# Designing a three-helix minibinder for UPF0235 protein YM304_42320

The target is UPF0235 protein YM304_42320 from the bacterium Ilumatobacter; the UPF label marks a family whose function is uncharacterized. The sequence used here may be one domain of the protein.

Target sequence: MAASDWWSATETGITMSIRATPGAKQSAVMEVGPDHVRIRLAARAVEGQANAALVAFVAKLCGVRKSAVTIRRGETSRIKLVAVDGIDAPPPTLT

The site combines strand residues R19, R38, R73, I79, K80 and L81 with loop residues D5, D35, H36, S77 and R78. It is rich in arginine, with a greasy patch around I79 and L81 and a small acidic corner at D5 and D35.

The binder is a 64-residue minibinder with three helices. Helices 1 and 2 face the target, while helix 3 makes no contact with it.

Starting design: SNYYKQITRIAFLADDAVKDKDIKQKIAQAHESIADEAEQTDSPERLRYLLEKFLSLVYKILNQ

Structure prediction before any mutation:
Amino acid sequence: MAASDWWSATETGITMSIRATPGAKQSAVMEVGPDHVRIRLAARAVEGQANAALVAFVAKLCGVRKSAVTIRRGETSRIKLVAVDGIDAPPPTLT
Amino acid sequence: SNYYKQITRIAFLADDAVKDKDIKQKIAQAHESIADEAEQTDSPERLRYLLEKFLSLVYKILNQ
């Protein structure tokens, strides 16, 4: 059950559980855990900047446009539910 | 873990129920703290305790 722990299929794409930490030198995937993917972001911990950086980074990881990436839940939290439209599974780098 | 997913689900539902940004931040802080503790244990009994603790924290936050 590849989707059961940190990602799930939706009608238009997938959702992923992401734990995001701002203030990094370089945006990177730090760990793919059983319950979430840990991502560090090259962005200040300033309202909106970290979320925008996350959207851009996830779009790059998944090979989609930024407009296909939405933070569905947890905009004010480091632990977020992120939707990515236009794909049916996480990219190989997360598996 | 099943309990970890329940904690996350409850956090997101509570966040959806609230418009006040400061209250959303309190929920997020409680969620992050509980999630940190949950990641340090495999014990079902400890995880159940953390779920119950989180529910109590959310209740207090929503009722001031």

In this design, the binder's Y4 and K5 sit at the acidic corner, and F12 covers R73, I79, K80 and L81. D16 pairs with R73, H31 packs on I79, and E32 holds R78. D36 and E39 pair with R19, and E39 also pairs with R38. K21 forms a salt bridge with the target's E47.

Every structure and every outcome below is computed by a prediction model; no assay has measured any of this binding. Each step is compared with the reference, meaning the best design so far.

## Step 1: L13->N

L13 lies on helix 1 and has no lasting contact with the target. The replacement exchanges a greasy side chain for a polar one of similar size.

The new design is more likely to bind, by the model, and becomes the reference. N13 now hydrogen-bonds to the target's R73. A polar side chain probably suits this charged neighbor better than leucine does.

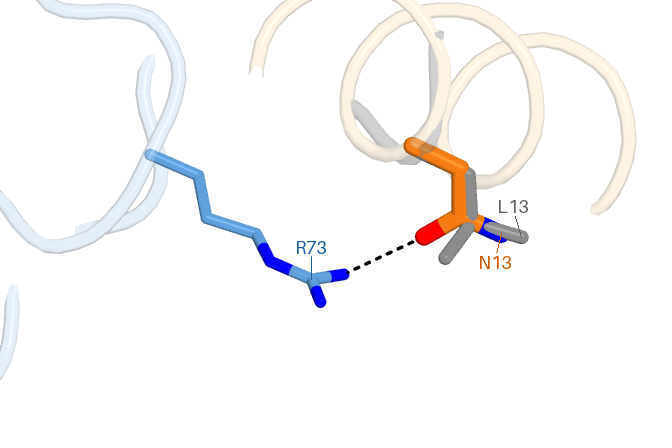
Close-up of L13->N, with the old leucine in gray, the new asparagine in orange and the target's R73 in blue. In every panel, a dashed line is a polar contact in that particular model; some don't hold up in repeat predictions, and the text doesn't count them.

## Step 2: R9->E, A38->F and E39->D

R9, on helix 1, and A38, on helix 2, touch nothing steadily on the target. E39, also on helix 2, forms salt bridges with R19 and R38 and both hydrogen-bonds to and packs on H36. The three replacements reverse a charge, add an aromatic ring and shorten an acid.

Together they are computed to be unfavorable, and the reference stays as it was. E9 gains a salt bridge with R73, F38 still reaches nothing, and D39 keeps both arginines but loses H36. The shorter acid may account for that last loss, though this step cannot say which replacement lowers the result.

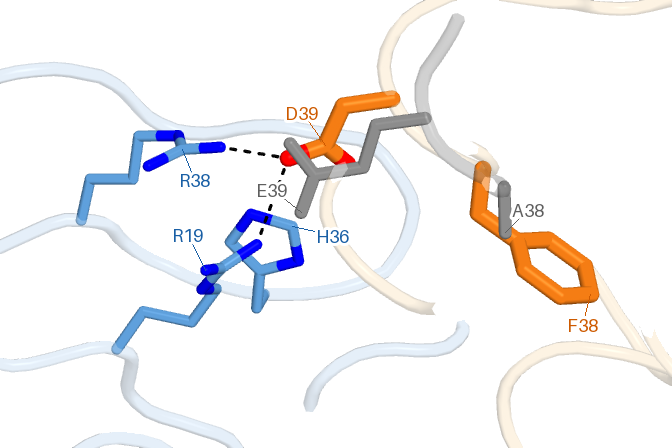
Close-up of E39->D and A38->F beside the target's R19, H36 and R38.

## Step 3: R9->E

Here the charge reversal at position 9 stands alone. In the reference, R9 has no settled partner on the target, although the positively charged R73 is within reach of a side chain at this position.

Predicted affinity decreases sharply, and R9 stays. E9 does form a salt bridge with R73, but E32 loses its hydrogen bond to the backbone of R78. The new pairing is sensible in charge, so it does not explain the drop; the lost hydrogen bond may be part of it.

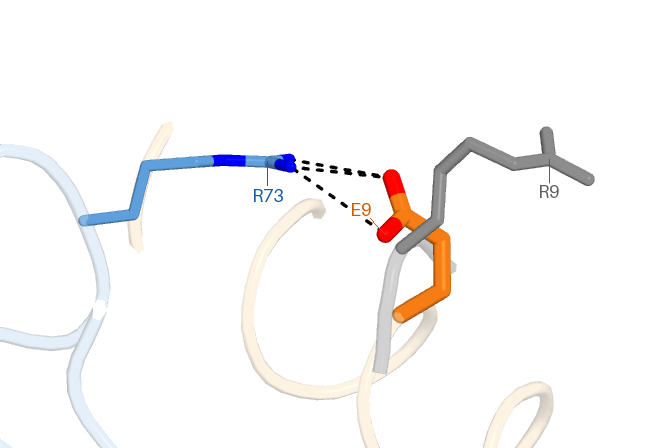
Close-up of R9->E beside the target's R73.

## Step 4: N13->D, A28->M and E32->N

N13 hydrogen-bonds to R73. On helix 2, A28 packs on S77, while E32 packs on R78 and hydrogen-bonds to its backbone. The replacements add an acid at 13, enlarge a small side chain at 28 and remove a charge at 32.

The combination is far less likely to bind, by the model, and is not carried forward. The prediction no longer settles on one placement, so the new contacts cannot be read. Losing the negative charge beside R78 may contribute, but the three effects are not separated.

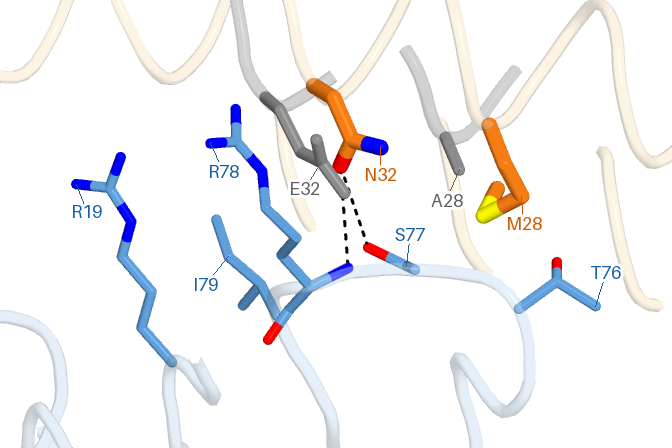
Close-up of E32->N and A28->M beside the target's R19, T76, S77, R78 and I79.

## Step 5: R9->E and D16->E

R9 has no steady contact, and D16, further along helix 1, already forms a salt bridge with R73. The pair of replacements puts a glutamate at each position.

This is computed to be unfavorable, and the reference is kept. Both glutamates pair with R73, E32 gains a salt bridge with R19, and E39 packs on R19. In exchange, S1 loses its backbone hydrogen bond to D35, A28 its packing on S77, and E32 its hydrogen bond to the backbone of R78. The added charge pairing seems not to make up for these losses.

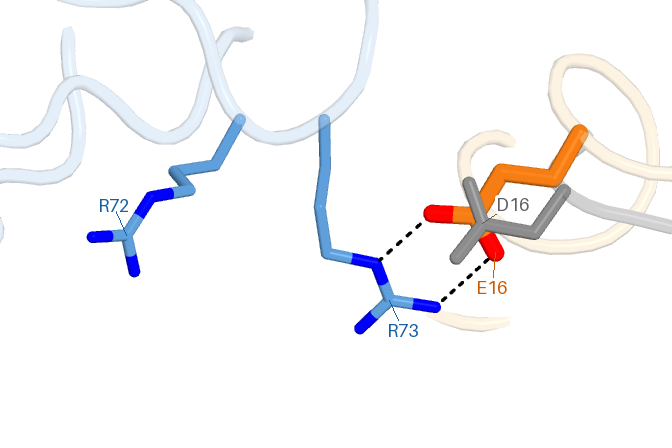
Close-up of D16->E beside the target's R72 and R73.

## Step 6: Y4->T and K5->L

Both residues sit near the start of helix 1. Y4 packs on D35 and hydrogen-bonds to H36; K5 packs on D5 and forms a salt bridge with it. Threonine is much smaller than tyrosine, and leucine carries no charge.

Predicted affinity decreases by a large margin, so Y4 and K5 remain. The binder has no reliable position on the target in this prediction. A likely reason is that leucine cannot answer the charge of D5, but the loss of the tyrosine ring is tested at the same time.

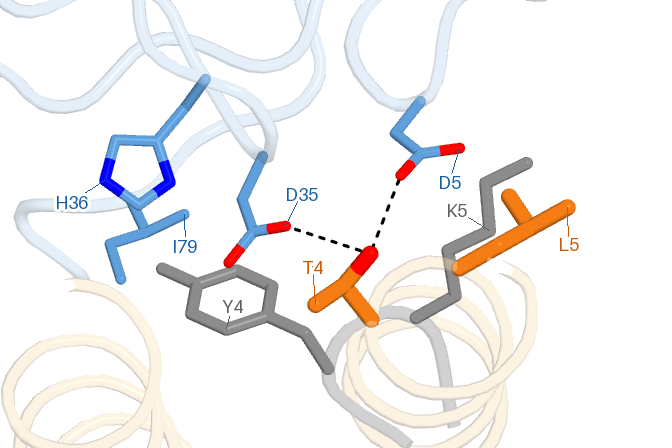
Close-up of Y4->T and K5->L beside the target's D5, D35, H36 and I79.

## Step 7: K5->R, F12->M and H31->F

K5 pairs with D5. F12, in the middle of helix 1, packs across R73, G74, I79, K80 and L81, and H31 on helix 2 packs on I79. The replacements keep the positive charge at 5, remove the ring at 12 and put a greasier ring at 31.

The trio is far less likely to bind, by the model, and the reference does not change. No dependable interface is left to inspect. Since arginine preserves the charge at 5, the changes at 12 and 31 look like the likelier causes, but this step does not isolate them.

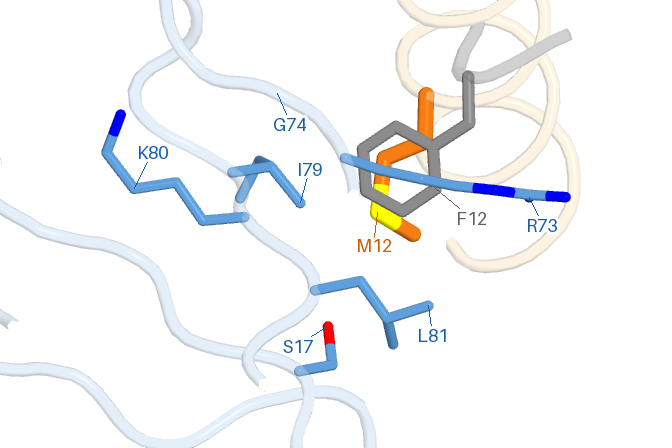
Close-up of F12->M beside the target's S17, R73, G74, I79, K80 and L81.

## Step 8: K5->L, F12->Y, K24->F and E39->D

K5 and F12 hold the contacts just described. K24, on helix 2, packs on T76, and E39 holds R19, R38 and H36. These replacements remove two positive charges, add a hydroxyl to the ring at 12 and shorten the acid at 39.

The set is computed to be strongly unfavorable and is dropped. Again the prediction gives no trustworthy pose. The loss of charge opposite D5 is a plausible contributor, but with four changes at once the blame cannot be assigned.

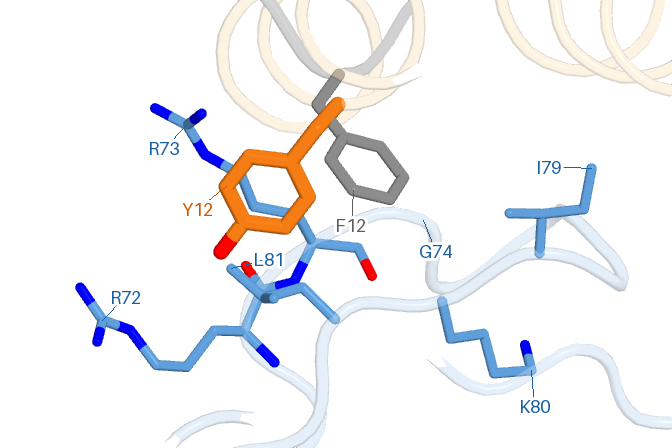
Close-up of F12->Y, laid onto the earlier design's pose, beside the target's R72, R73, G74, I79, K80 and L81.

## Step 9: R9->E, D16->E, A38->F and L57->I

The two glutamates from step 5 return with two more replacements. A38 on helix 2 and L57 on helix 3 are both without target contacts. Isoleucine keeps position 57 greasy, while phenylalanine is much larger than alanine.

Predicted affinity increases, and all four replacements enter the reference. E9 and E16 both pair with R73, while F38 and I57 touch nothing on the target. As the glutamates alone lower the prediction in step 5, the difference comes with A38->F, L57->I or both. The contacts do not show how.

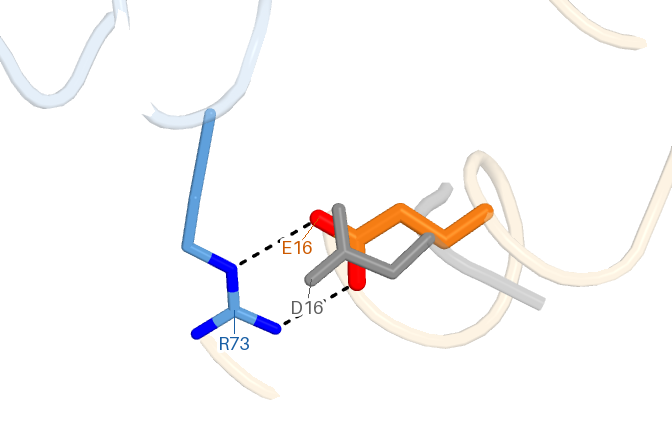
Close-up of D16->E beside the target's R73.

## Step 10: E39->D

E39 forms salt bridges with R19 and R38 and hydrogen-bonds to H36. The replacement keeps the negative charge on a shorter side chain, this time with nothing else altered.

The change is less likely to bind, by the model, and E39 stays. D39 holds both arginines but loses the hydrogen bond to H36. The shorter reach of aspartate is the probable reason.

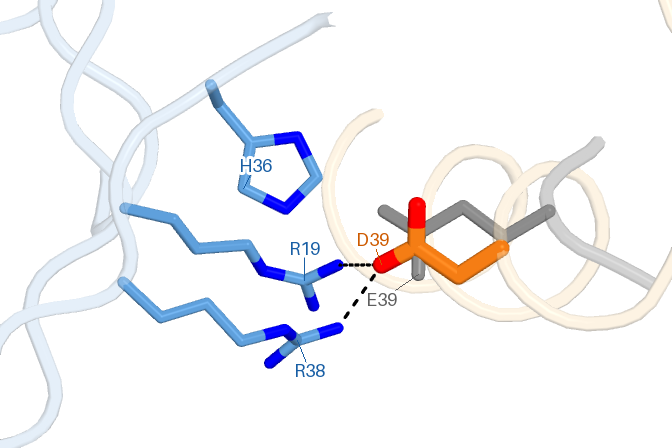
Close-up of E39->D beside the target's R19, H36 and R38.

## Step 11: H31->F

H31 packs on I79 from helix 2. Phenylalanine is also aromatic, but it is larger and lacks the polar nitrogens of histidine.

On its own, this replacement is computed to be strongly unfavorable, and H31 is retained. The predicted pose becomes unreliable. Either the added bulk or the lost polarity may be at fault, since the aromatic character is preserved.

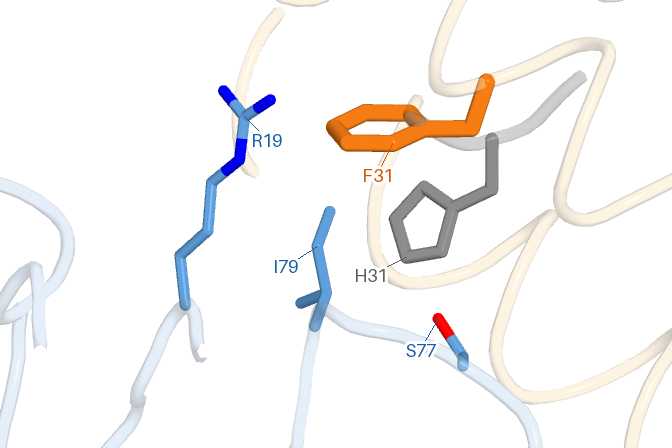
Close-up of H31->F beside the target's R19, S77 and I79.

## Step 12: T8->N, A28->V and E39->D

T8, on helix 1, has no steady partner. A28 packs on S77, and E39 holds R19, R38 and H36. The replacements bring in a larger polar side chain at 8, a larger greasy one at 28 and the shorter acid at 39.

Together they are more likely to bind, by the model, and all three join the reference. N8 makes only slight contact with S17 and I79, V28 still packs on S77, and D39 keeps its arginines without H36. K21 loses its salt bridge with E47. Because E39->D alone is unfavorable in step 10, the gain must come with T8->N, A28->V or both; valine's extra greasy surface is one possible reason.

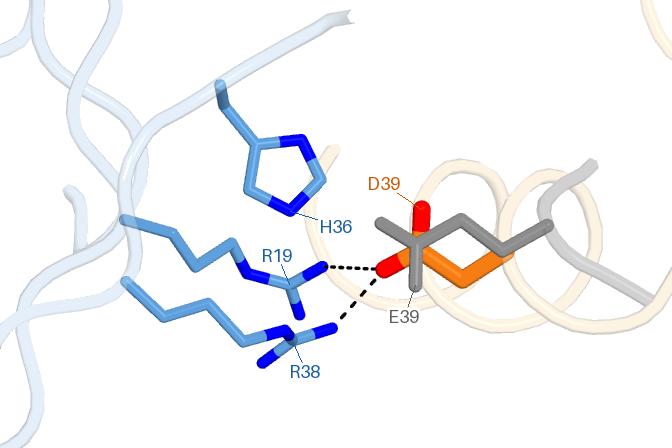
Close-up of E39->D beside the target's R19, H36 and R38.

## Step 13: F54->L

F54 is on helix 3, away from the target. Leucine is also greasy, but smaller and without a ring.

Predicted affinity decreases sharply, and F54 stays. The placement on the target is lost even though F54 never touches it. The ring may instead help the binder's own helices pack together.

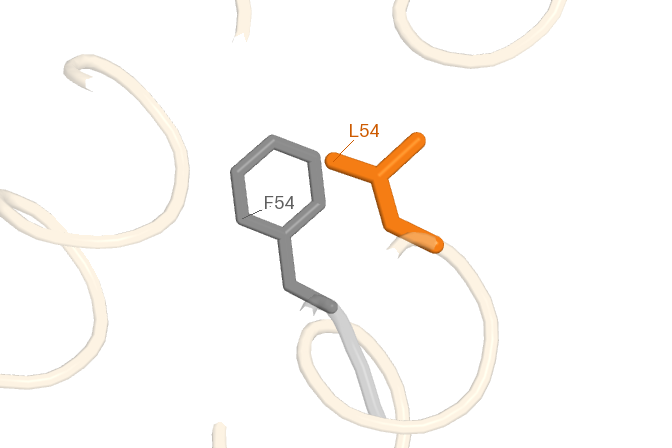
Close-up of F54->L, with no target residue near enough to be drawn.

## Step 14: K19->T

K19 lies in the loop between helices 1 and 2 and has no contact with the target. Threonine is shorter and uncharged.

The prediction is essentially unchanged, and K19 is kept. T19 makes no contact either, which fits a position that plays little part in the interface.

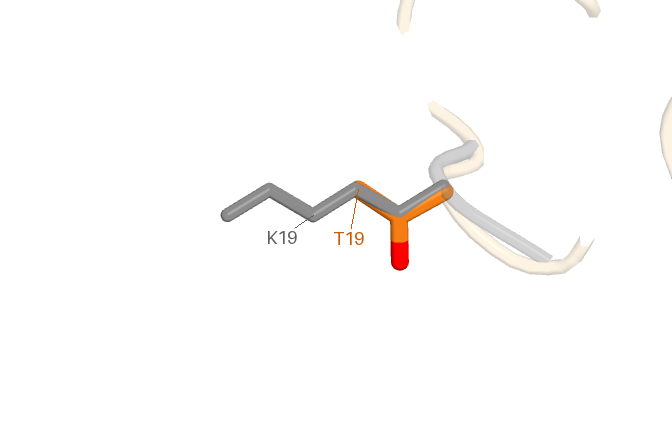
Close-up of K19->T, with no target residue near enough to be drawn.

## Step 15: S56->A and K60->E

Both residues are on helix 3, clear of the target. One replacement removes a hydroxyl, and the other reverses a charge.

The pair is less likely to bind, by the model, and is left out. Neither new side chain meets the target, so the contacts do not explain the result.

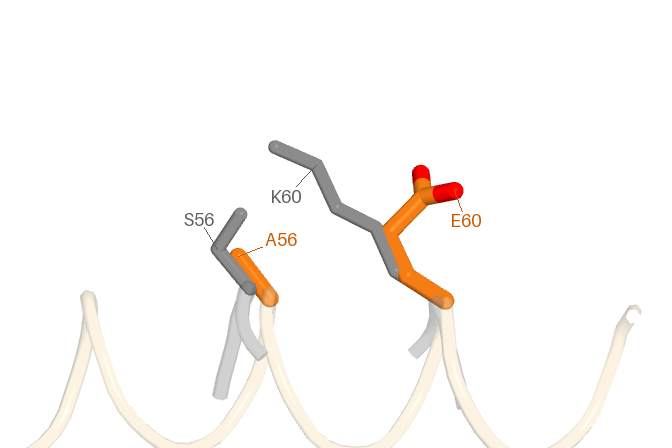
Close-up of S56->A and K60->E, with no target residue near enough to be drawn.

## Step 16: D15->T and Y59->D

D15 on helix 1 and Y59 on helix 3 are both free of target contacts. The first replacement removes a charge; the second puts a charge where an aromatic ring was.

They are computed to be strongly unfavorable, and the reference stands. The pose is no longer dependable. Losing the ring at 59 may disturb the binder's own packing, but D15->T is not tested separately.

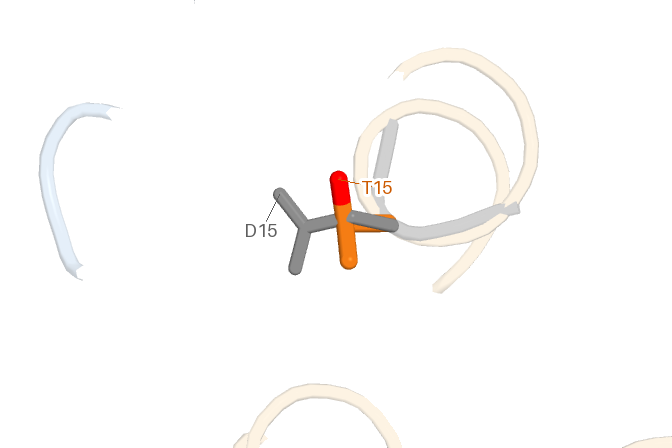
Close-up of D15->T, laid onto the earlier design's pose, with no target residue near enough to be drawn.

## Step 17: N2->S and A11->G

N2, at the start of helix 1, only grazes D5, and A11, further along, touches nothing on the target. Both replacements make the side chain smaller.

Predicted affinity increases, and both are carried forward. S2 and G11 make no target contacts themselves, but F38 now packs on D35. That contact may help, though nothing shows which replacement brings it about.

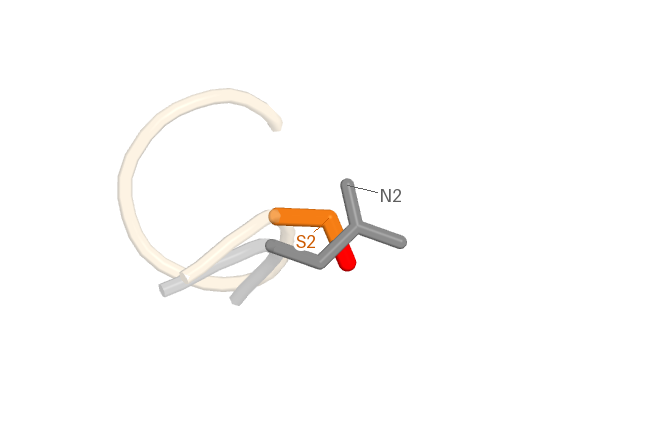
Close-up of N2->S, with no target residue near enough to be drawn.

## Step 18: R46->E and F54->L

Both positions are on helix 3 and away from the target. R46->E reverses a charge, and F54->L repeats the replacement from step 13.

The pair is far less likely to bind, by the model, and is not kept. The prediction offers no firm pose. F54->L alone gives a similar large drop in step 13, so the effect of R46->E cannot be read here.

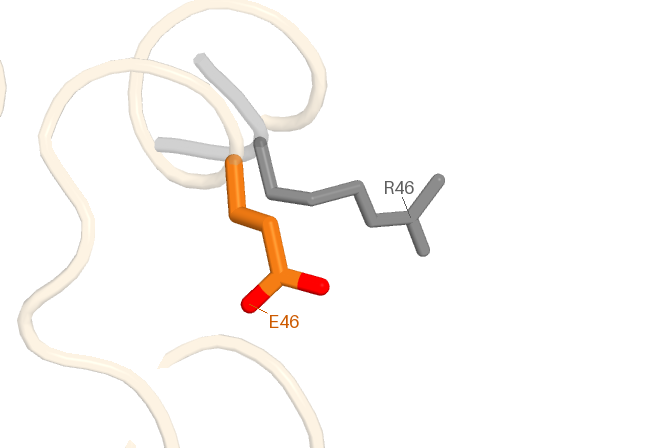
Close-up of R46->E, laid onto the earlier design's pose, with no target residue near enough to be drawn.

## Step 19: S1->E, E32->D and D36->T

S1 hydrogen-bonds to D5 and D35 through its backbone. E32 packs on R78 and I79, pairs with R78 and hydrogen-bonds to its backbone, and D36 forms a salt bridge with R19. The replacements add an acid at 1, shorten the acid at 32 and remove the one at 36.

Predicted affinity decreases by a large margin, and the reference is unchanged. The interface is no longer defined. Threonine cannot form the salt bridge with R19, a likely part of the loss, but the three changes are not separated.

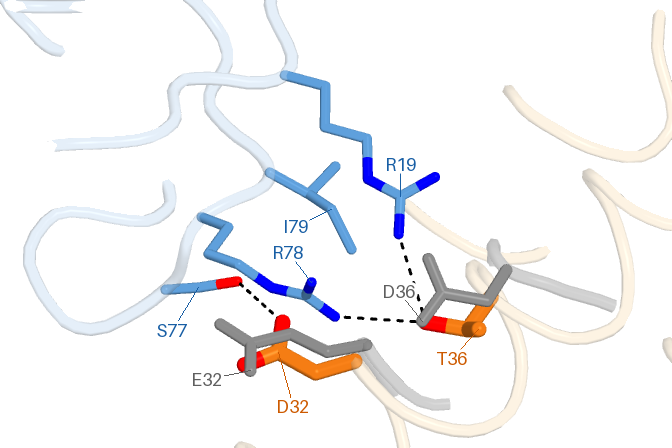
Close-up of E32->D and D36->T beside the target's R19, S77, R78 and I79.

## The final design

The best design overall is the reference set in step 17. It combines N2->S, T8->N, R9->E, A11->G, L13->N, D16->E, A28->V, A38->F, E39->D and L57->I, and it is far more likely to bind than the starting design, by the model.

Final design: SSYYKQINEIGFNADEAVKDKDIKQKIVQAHESIADEFDQTDSPERLRYLLEKFLSIVYKILNQ

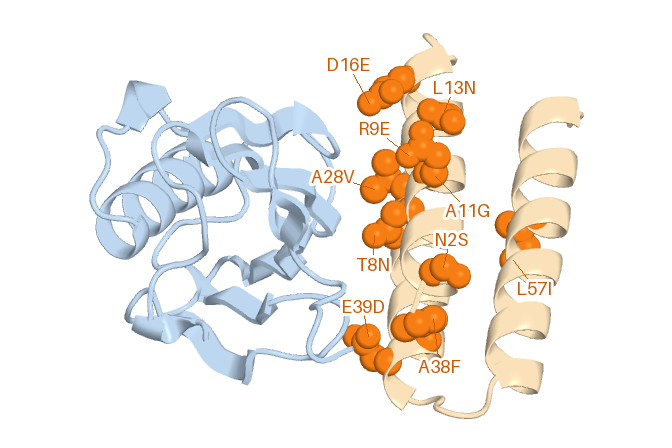
The whole final complex, with the target in pale blue, the binder in pale orange and the side chains that differ from the start as orange spheres.

## What this target wants from a binder

The predictions favor acidic and polar side chains against the target's arginines. At R73, the final design places E9, N13 and E16. N13 is supported by a single replacement, but E9 is not: alone it brings a large drop, and it appears in a better design only alongside other changes. At R19 and R38, acids at 36 and 39 carry the contact. Glutamate is favored over aspartate at 39 when tested alone, although the final design holds D39, which again hydrogen-bonds to H36.

Around I79, the predictions favor F12 and H31. H31->F is strongly unfavorable by itself, while F12 is changed only in groups that fail together, so the need for phenylalanine there is likely rather than shown. E32 holds R78, and both replacements tried there belong to sets with large losses. A small greasy side chain at 28 suits S77, with valine present in the best design.

At the acidic corner of D5 and D35, the predictions favor keeping Y4 and a positive charge at 5, with the same caution about grouped changes.

The main things to avoid are removing charges that face an opposite charge on the target, and treating residues without target contacts as free to change. F54 touches nothing on the target, yet losing its ring is strongly unfavorable, whereas K19->T makes no real difference. A new salt bridge is also no guarantee of a better prediction, as R9->E shows.